Biochemist: Which surface does this 93-residue minibinder cover on its target, a TNT domain-containing protein from Enterobacterales?

Target: MLEQFMGEGAWPPNRGFVKATRTTLQPGTLVDRYGGWIDEKGFYDSGTFISPVGSSFEGRALQSSTLDKPYSIYEVLKPLPVDTGPAIPWFGQPGYGTQHETFLKNDKLIEKGYLRKV

Starting binder: NKKLELIKEAIDLLKELSPSGDDPIDAVIDKLEDAYKRLKNPGYDGDDEKQSAADLVDFAYRVAVENKDIFIKPNKKIYDIIKKLIKELKKLN

This is the structural model for those sequences.
């Protein structure tokens, strides 16, 4: 689809980070995300990118179609290592909002007690 | 497809090595499964909208190198497959 249509250059370099640094989100931190899907069994989220709660959509530098996906808020329950930094402008969006990349899918982070869905 | 076969083989070996999920092995399996889906279904964008298939496999390689006792000592074949995948994915892109 995107990669097929535009080649490898369709994805931002450096996983979308202007500059990624390692940090740890502390318990009580609220993050949000547009992503995942809903079916008859409930809600699912297999993504690894989250943002500080309330971050502008345009600052996340995501495909505009992502806005149509479910919106979720998560609370960090135990220290969660992430890569963090400003998003490279991409997909026609201005970027520079803070993005965090987790080490496991959000559903697995919930299963393992790092996150809960608010 | 040779890339798809290599990814599938690596996933199968990892699941047999640690079926109940140590965090480093889970992380590698998750990334390889997404890479597999992207390569098998060109229209699949998944939930990781910022990572190419090559980025996902590169993550798996870095985790394997950082955790040699879990990946390399018990089964060097997994490490060799991941290295070959990186080479194949970067050669095509």
């Amino acid at each position: 689809m995107l990669e097929q249509f535009m080649g490898e250059g369709a994805w931002p370099p450096n996983r979308g980070f202007v500059k990624a640094t390692r940090t740890t989100l502390q318990p009580g931190t609220l993050v949000d995300r547009y992503g995942g899907w809903i079916d008859e069994k409930g809600f699912y989220d297999s993504g690894t990118f989250i943002s500080p709660v309330g971050s502008s959509f345009e600052g996340r530098a995501l495909q505009s179609s992502t806005l149509d996906k479910p919106y979720s808020i998560y609370e960090v329950l135990k220290p969660l290592p992430v890569d963090t930094g400003p998003a490279i402008p991409w997909f026609g969006q201005p970027g520079y909002g803070t993005q965090h990349e987790t080490f496991l899918k959000n559903d697995k982070l919930i299963e393992k007690g790092y996150l809960r869905k608010v | 497809n040779k890339k798809l076969e290599l990814i599938k083989e690596a996933i199968d070996l990892l699941k047999e090595l640690s079926p109940s999920g140590d965090d480093p092995i889970d992380a590698v399996i998750d990334k390889l499964e997404d890479a597999y889906k992207r390569l098998k279904n060109p229209g699949y964008d998944g939930d990781d909208e910022k990572q190419s298939a090559a980025d996902l496999v590169d993550f798996a390689y870095r985790v394997a190198v950082e955790n040699k006792d879990i990946f390399i000592k018990p089964n060097k074949k997994i490490y060799d497959i991941i290295k070959k995948l990186i080479k194949e994915l970067k050669k095509l892109n």

Structural biologist: Mostly loops, with neighboring strands and helices. The binder's helix 2 lies against target Phe103, Lys108 and Lys112, while the following loop reaches target Arg33, Thr48 and Phe49. All structures and outcomes here are computed predictions, not measurements. Each variant is compared with the parent, the best design so far.

Biochemist: How would R38A/D47S change the binder's engagement with the target?

Structural biologist: It weakens predicted engagement. The parent's Arg38 rests on target Trp11, while its Asp47 forms a salt bridge with target Arg33 and hydrogen bonds to nearby backbone. Shortening both probably sacrifices these contacts, but the variant cannot be placed reliably.

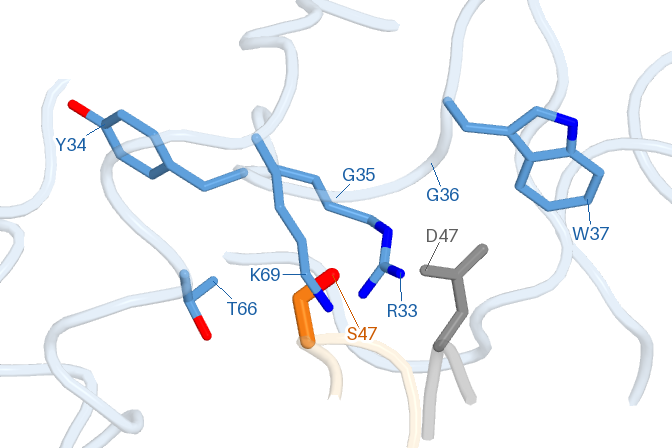
D47S overlaid on the parent's pose near target Arg33 and Gly36, with the old side chain gray, the new orange and target residues blue. Only one of the repeated predictions is pictured each time, with dashes for its possible hydrogen bonds; the discussion ignores those that don't recur across predictions.

Biochemist: What is the expected affinity change for D23E/A27G?

Structural biologist: None to speak of, so the parent stays. In the binder's helix 2, Glu23 still touches target Phe103, exchanging a salt bridge to target Lys112 for a hydrogen bond to target Tyr114, perhaps an even trade. Binder position 27 only grazes the surface either way.

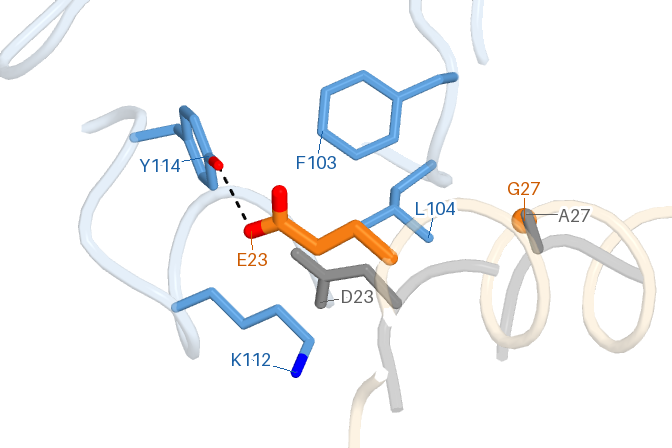
D23E/A27G beside target Phe103, Leu104, Lys112 and Tyr114.

Biochemist: Does D26E/P42A/D55S weaken binding?

Structural biologist: Yes, greatly, according to the prediction. In the parent, Asp26 pairs with target Lys112, Pro42 touches target Gln4, and Asp55 brushes target Arg15. With no dependable structure for the variant, the cause is unclear.

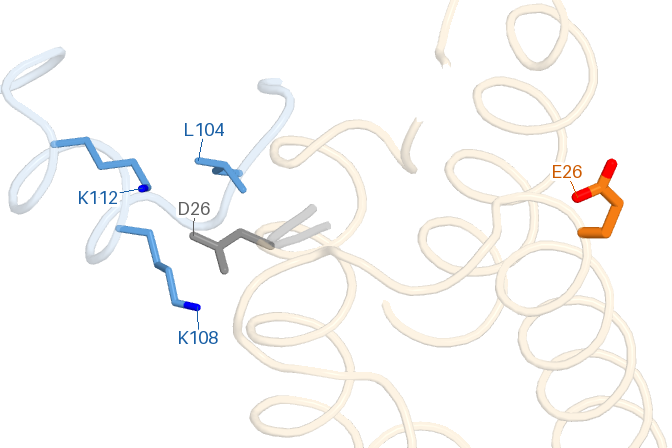
D26E overlaid on the parent's pose near target Leu104, Lys108 and Lys112.

Biochemist: Estimate whether D30E/R38Y improves, impairs or maintains binding.

Structural biologist: It is predicted to improve binding, and both substitutions carry forward. Binder position 30 gives up its salt bridge with target Lys108 to lie against target Leu104 and Lys105, hydrogen bonding to the latter's backbone. Binder Tyr38 hardly reaches target Trp11. Glutamate's extra length may help seat helix 2, though the whole binder shifts and neither substitution appears alone.

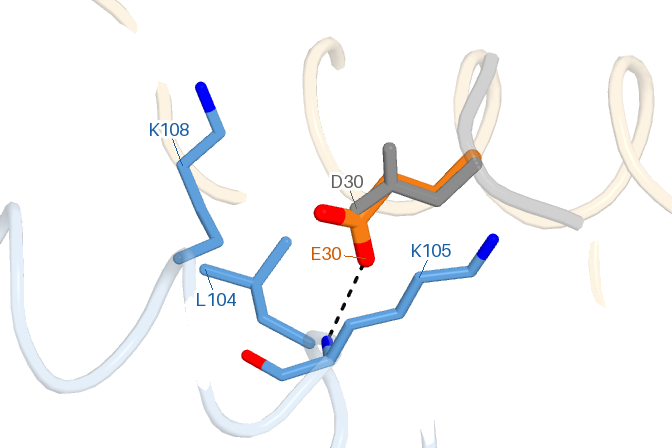
D30E beside target Leu104, Lys105 and Lys108.

Biochemist: Is A27V/E30F likely to make the binder stickier?

Structural biologist: No, it is modelled as far less sticky, with no trustworthy placement. The parent's Ala27 fits against target Phe103 and Leu104, where valine may be too bulky. Phenylalanine also cannot replace the hydrogen bond from binder Glu30.

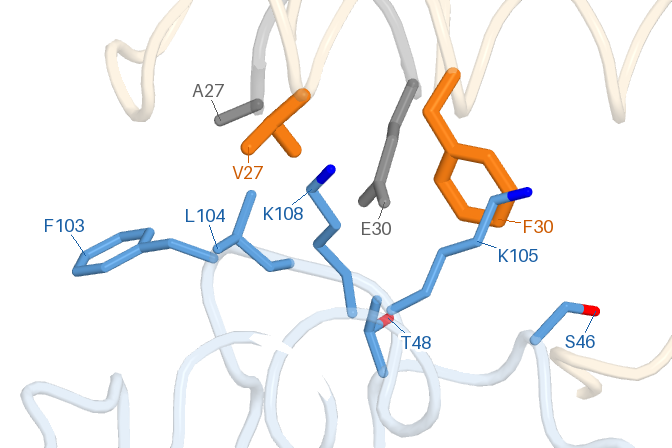
A27V/E30F beside target Phe103, Leu104 and Lys105.

Biochemist: How would L39R/S52K change engagement?

Structural biologist: It sharply weakens predicted engagement. In the parent, neither Leu39 in helix 2 nor Ser52 in the loop holds a steady target contact, and the variant's placement is uncertain, so contacts don't explain the loss.

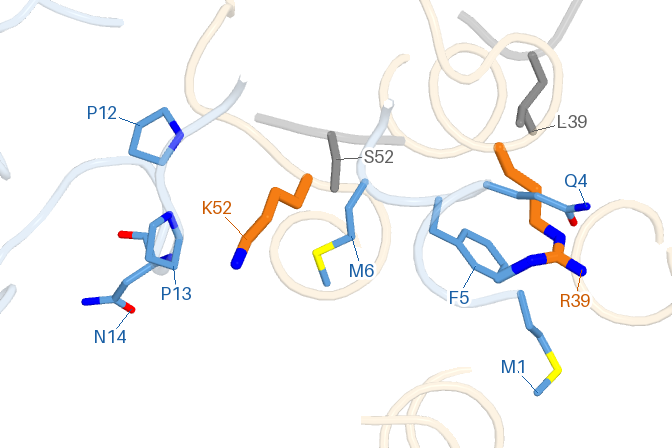
L39R/S52K near target Phe5, Met6, Pro12 and Asn14.

Biochemist: What is the expected affinity change for G43E/D45H?

Structural biologist: A large predicted increase, making this the parent. In the binder's loop, Gly43 and Asp45 scarcely touch target Phe5 and Lys69, respectively, and neither new residue holds a steady contact, so direct contacts don't explain the gain. The effect may be indirect: the binder shifts, and its Asp48 gains hydrogen bonds to target Thr48.

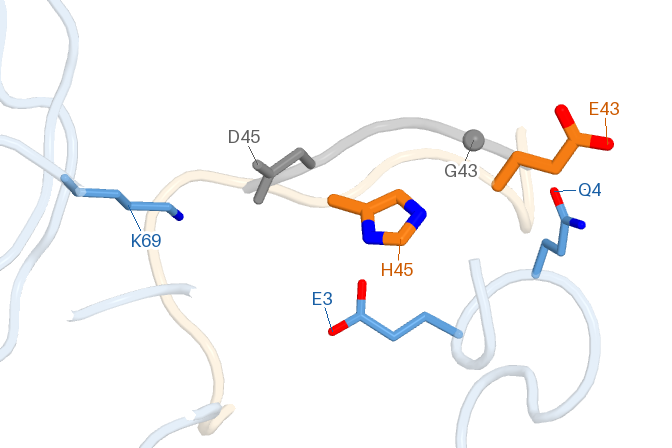
G43E/D45H near target Glu3, Gln4 and Lys69.

Biochemist: Does A27K/K31I/D48G weaken binding?

Structural biologist: Yes, severely in the prediction, leaving no reliable pose. Glycine removes the carboxylate that binder Asp48 offers to target Arg33 and Thr48, while lysine may crowd binder position 27 against target Phe103 and Leu104. The parent's Lys31 makes only glancing contact.

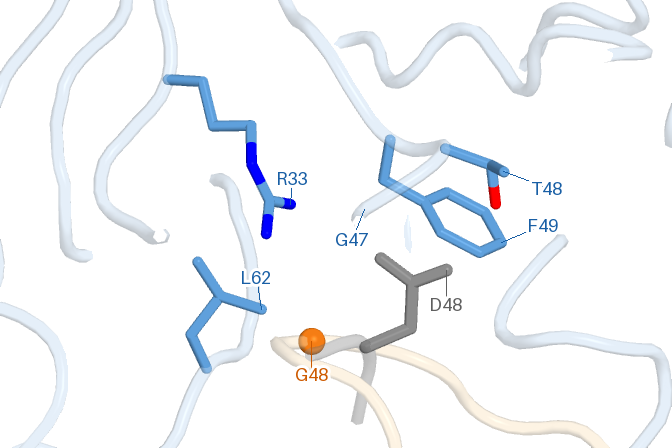
D48G overlaid on the parent's pose near target Arg33, Thr48 and Phe49.

Biochemist: Would K50I/D55E/F59H improve, impair or maintain binding?

Structural biologist: It is expected to impair binding greatly. Binder Lys50 hydrogen bonds to target Gln99 and the backbone of target Arg60 and Ala61, which isoleucine's side chain cannot do. In the binder's helix 3, Glu55 and His59 gain hydrogen bonds to target Arg15 and Glu101, respectively, apparently without compensating.

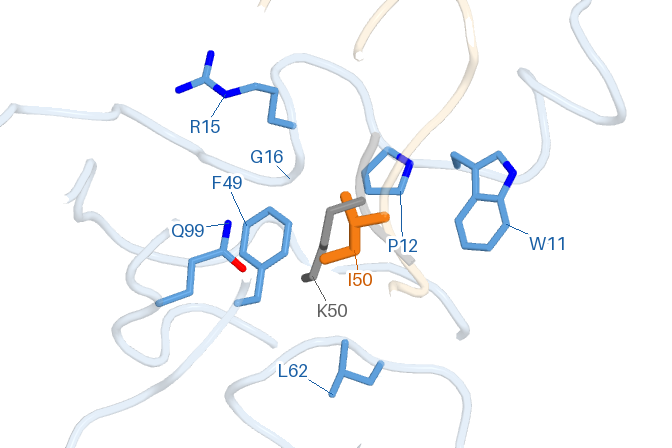
K50I beside target Pro12, Arg15, Phe49 and Gln99.

Biochemist: Is E49S/R62Q likely to make the binder stickier?

Structural biologist: No, it is computed to be much less sticky, with its placement unresolved. Serine is probably too short to replace binder Glu49's hydrogen bonds to target Gln63 and Thr66. Glutamine lacks the charge that pairs binder Arg62 with target Asp83.

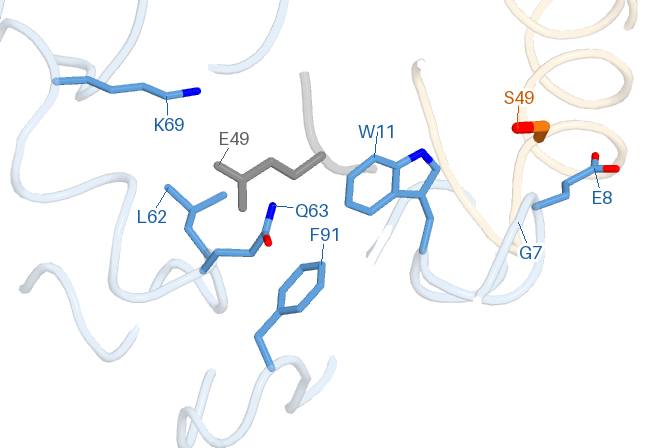
E49S overlaid on the parent's pose near target Trp11, Gln63 and Phe91.

Biochemist: How would D26E/E49D change engagement?

Structural biologist: It weakens modelled engagement. Binder Glu26 keeps the salt bridge to target Lys112 but loses the packing. The shorter binder Asp49 hydrogen bonds to target Gln63 yet no longer reaches target Leu62 or Thr66. Both charges are preserved, suggesting that length matters.

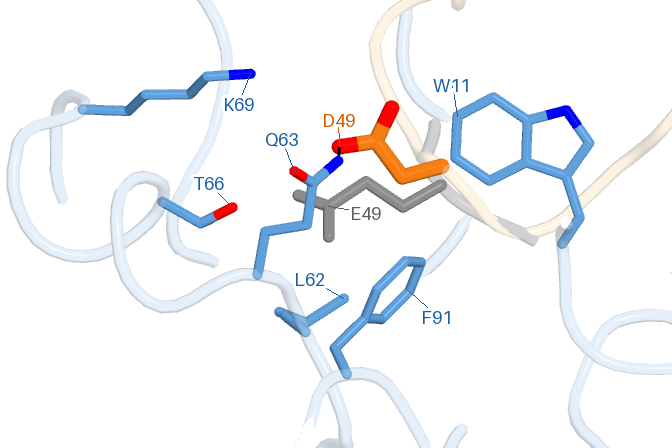
E49D beside target Trp11, Leu62, Gln63 and Thr66.

Biochemist: What is the expected affinity change for E49P/K50T?

Structural biologist: A large predicted decrease, without a credible pose. The binder loses two long side chains, whose hydrogen bond partners include target Thr66 and Gln99, and proline may also distort the loop.

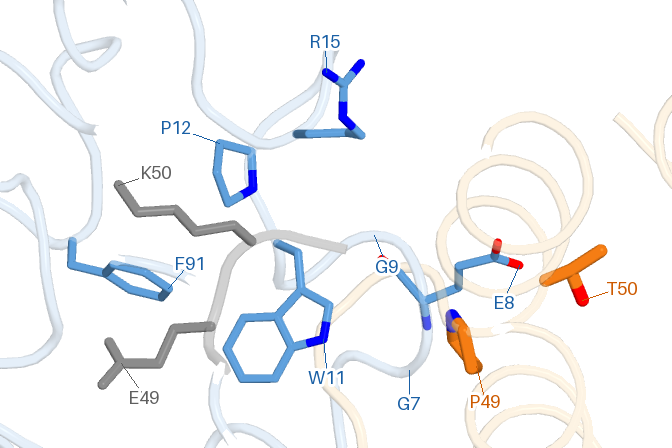
E49P/K50T overlaid on the parent's pose near target Trp11, Arg15 and Phe91.

Biochemist: Does K50Y/D55A/F59I weaken binding?

Structural biologist: Yes, predicted binding falls steeply. Binder Tyr50 lies against target Pro12, Arg15, Gly16 and Phe49 but lacks lysine's hydrogen bonds, so packing alone seems insufficient. In the binder's helix 3, Ala55 nearly loses target Arg15, and Ile59 abandons phenylalanine's contacts with target Glu101 and Phe103.

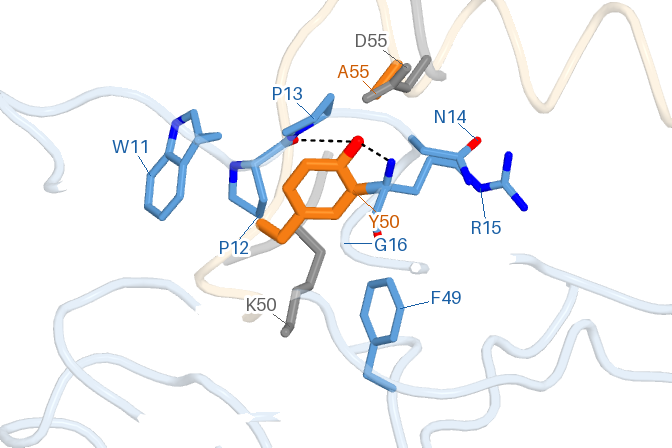
K50Y/D55A beside target Pro12, Arg15, Gly16 and Phe49.

Biochemist: Estimate whether D47T/A53H/R62Y improves, impairs or maintains binding.

Structural biologist: It greatly impairs computed binding. Binder Thr47 loses aspartate's hydrogen bonds and its salt bridge to target Arg33, while binder Tyr62 loses the bridge to target Asp83. These losses plausibly dominate, as binder position 53 has no steady contact either way.

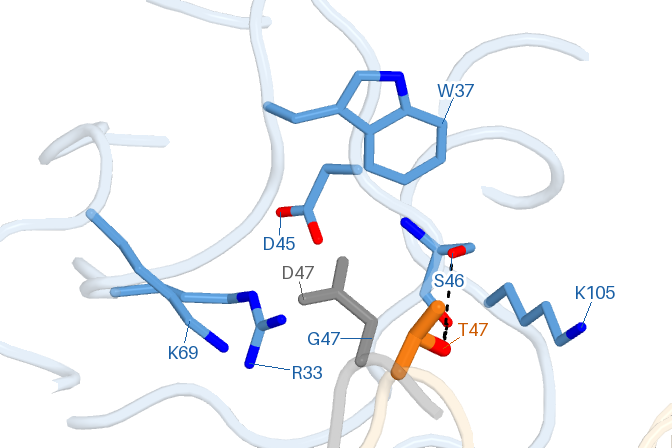
D47T beside target Arg33, Ser46 and Gly47.

Biochemist: Is K31V/R62Y likely to make the binder stickier?

Structural biologist: No, it is predicted to be far less sticky and has no dependable pose. Binder Lys31 only skims the target, so suspicion falls again on losing binder Arg62's pairing with target Asp83, although valine could also unsettle helix 2.

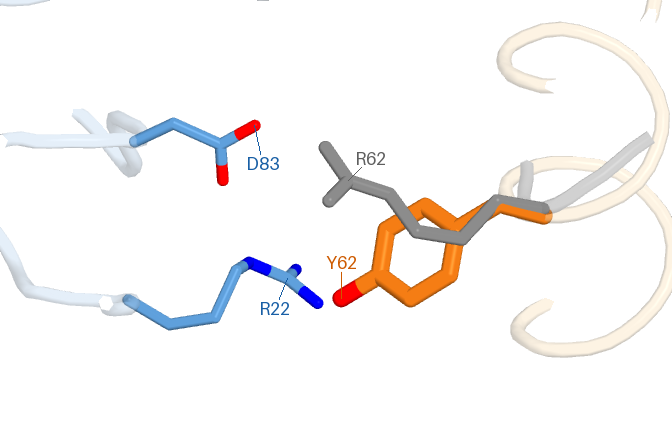
R62Y overlaid on the parent's pose near target Arg22 and Asp83.

Biochemist: How would K50R/Q51N/L89I change engagement?

Structural biologist: It strengthens predicted engagement, and all three carry forward. Binder Arg50 retains lysine's hydrogen bonds, adding a backbone bond to target Trp11 and packing against target Pro12 and Gly16. Binder Asn51 keeps only the bond to target Glu101, and binder Ile89 makes no steady contact. Arginine's broad, hydrogen-donating tip may explain the gain, but its contribution isn't isolated.

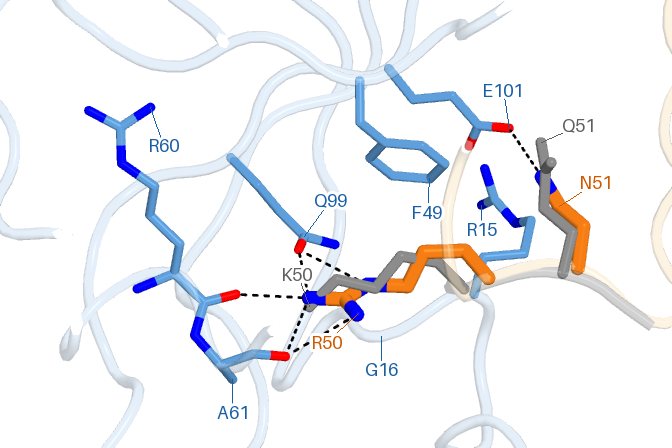
K50R/Q51N beside target Arg60, Ala61, Gln99 and Glu101.

Biochemist: What affinity change is expected for D48M/K90R?

Structural biologist: A predicted decrease. Methionine forfeits binder Asp48's salt bridge to target Arg33 and hydrogen bonds to target Thr48 and Phe49. That is the likelier cause, since binder position 90 holds no steady contact before or after.

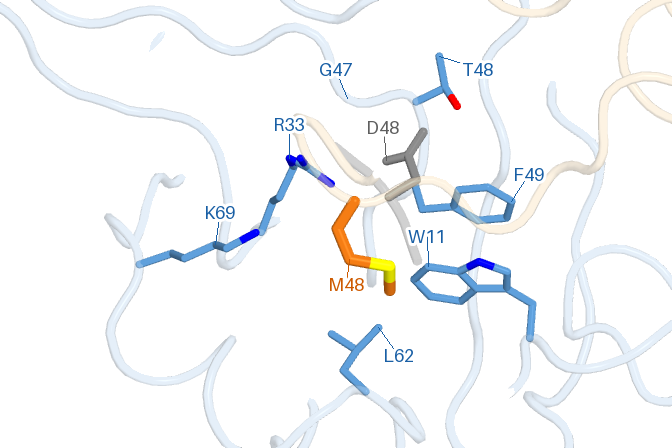
D48M beside target Arg33, Thr48 and Phe49.

Biochemist: Which design comes out best overall?

Structural biologist: D30E/R38Y/G43E/D45H/K50R/Q51N/L89I, with a confidently modelled interface and much better predicted binding than the start.

Its sequence: NKKLELIKEAIDLLKELSPSGDDPIDAVIEKLEDAYKYLKNPEYHGDDERNSAADLVDFAYRVAVENKDIFIKPNKKIYDIIKKLIKEIKKLN

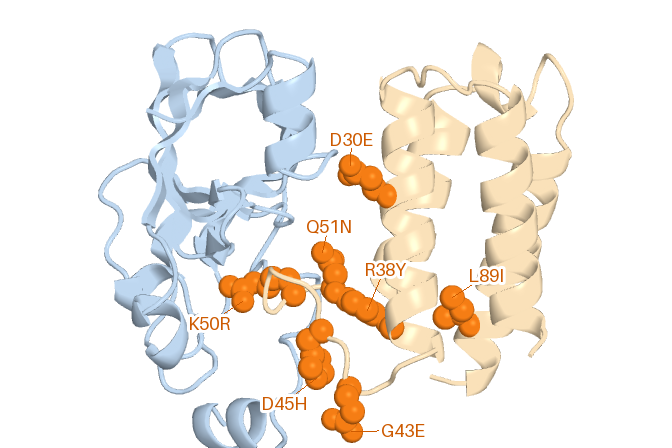
The final complex, with the target pale blue, the binder pale orange and side chains that differ from the start as orange spheres.

Biochemist: What does this target want from a binder?

Structural biologist: The predictions favor an acidic binder loop, with Asp47 and Asp48 facing target Arg33 and Glu49 reaching target Gln63 and Thr66. Beside them, binder position 50 suits a long, positive hydrogen bond donor, and 51 an amide facing target Glu101. In the binder's helix 2, they favor acids at 23 and 26, a small residue at 27 and glutamate at 30. Its helix 3 retains Phe59 against target Phe103 and Arg62 against target Asp83.

Because the substitutions come in groups, these individual preferences are inferences. The predictions argue against shortening or neutralizing the binder's acids at 47 to 49, putting hydrophobic residues at 50, enlarging 27 or removing the charge at 62.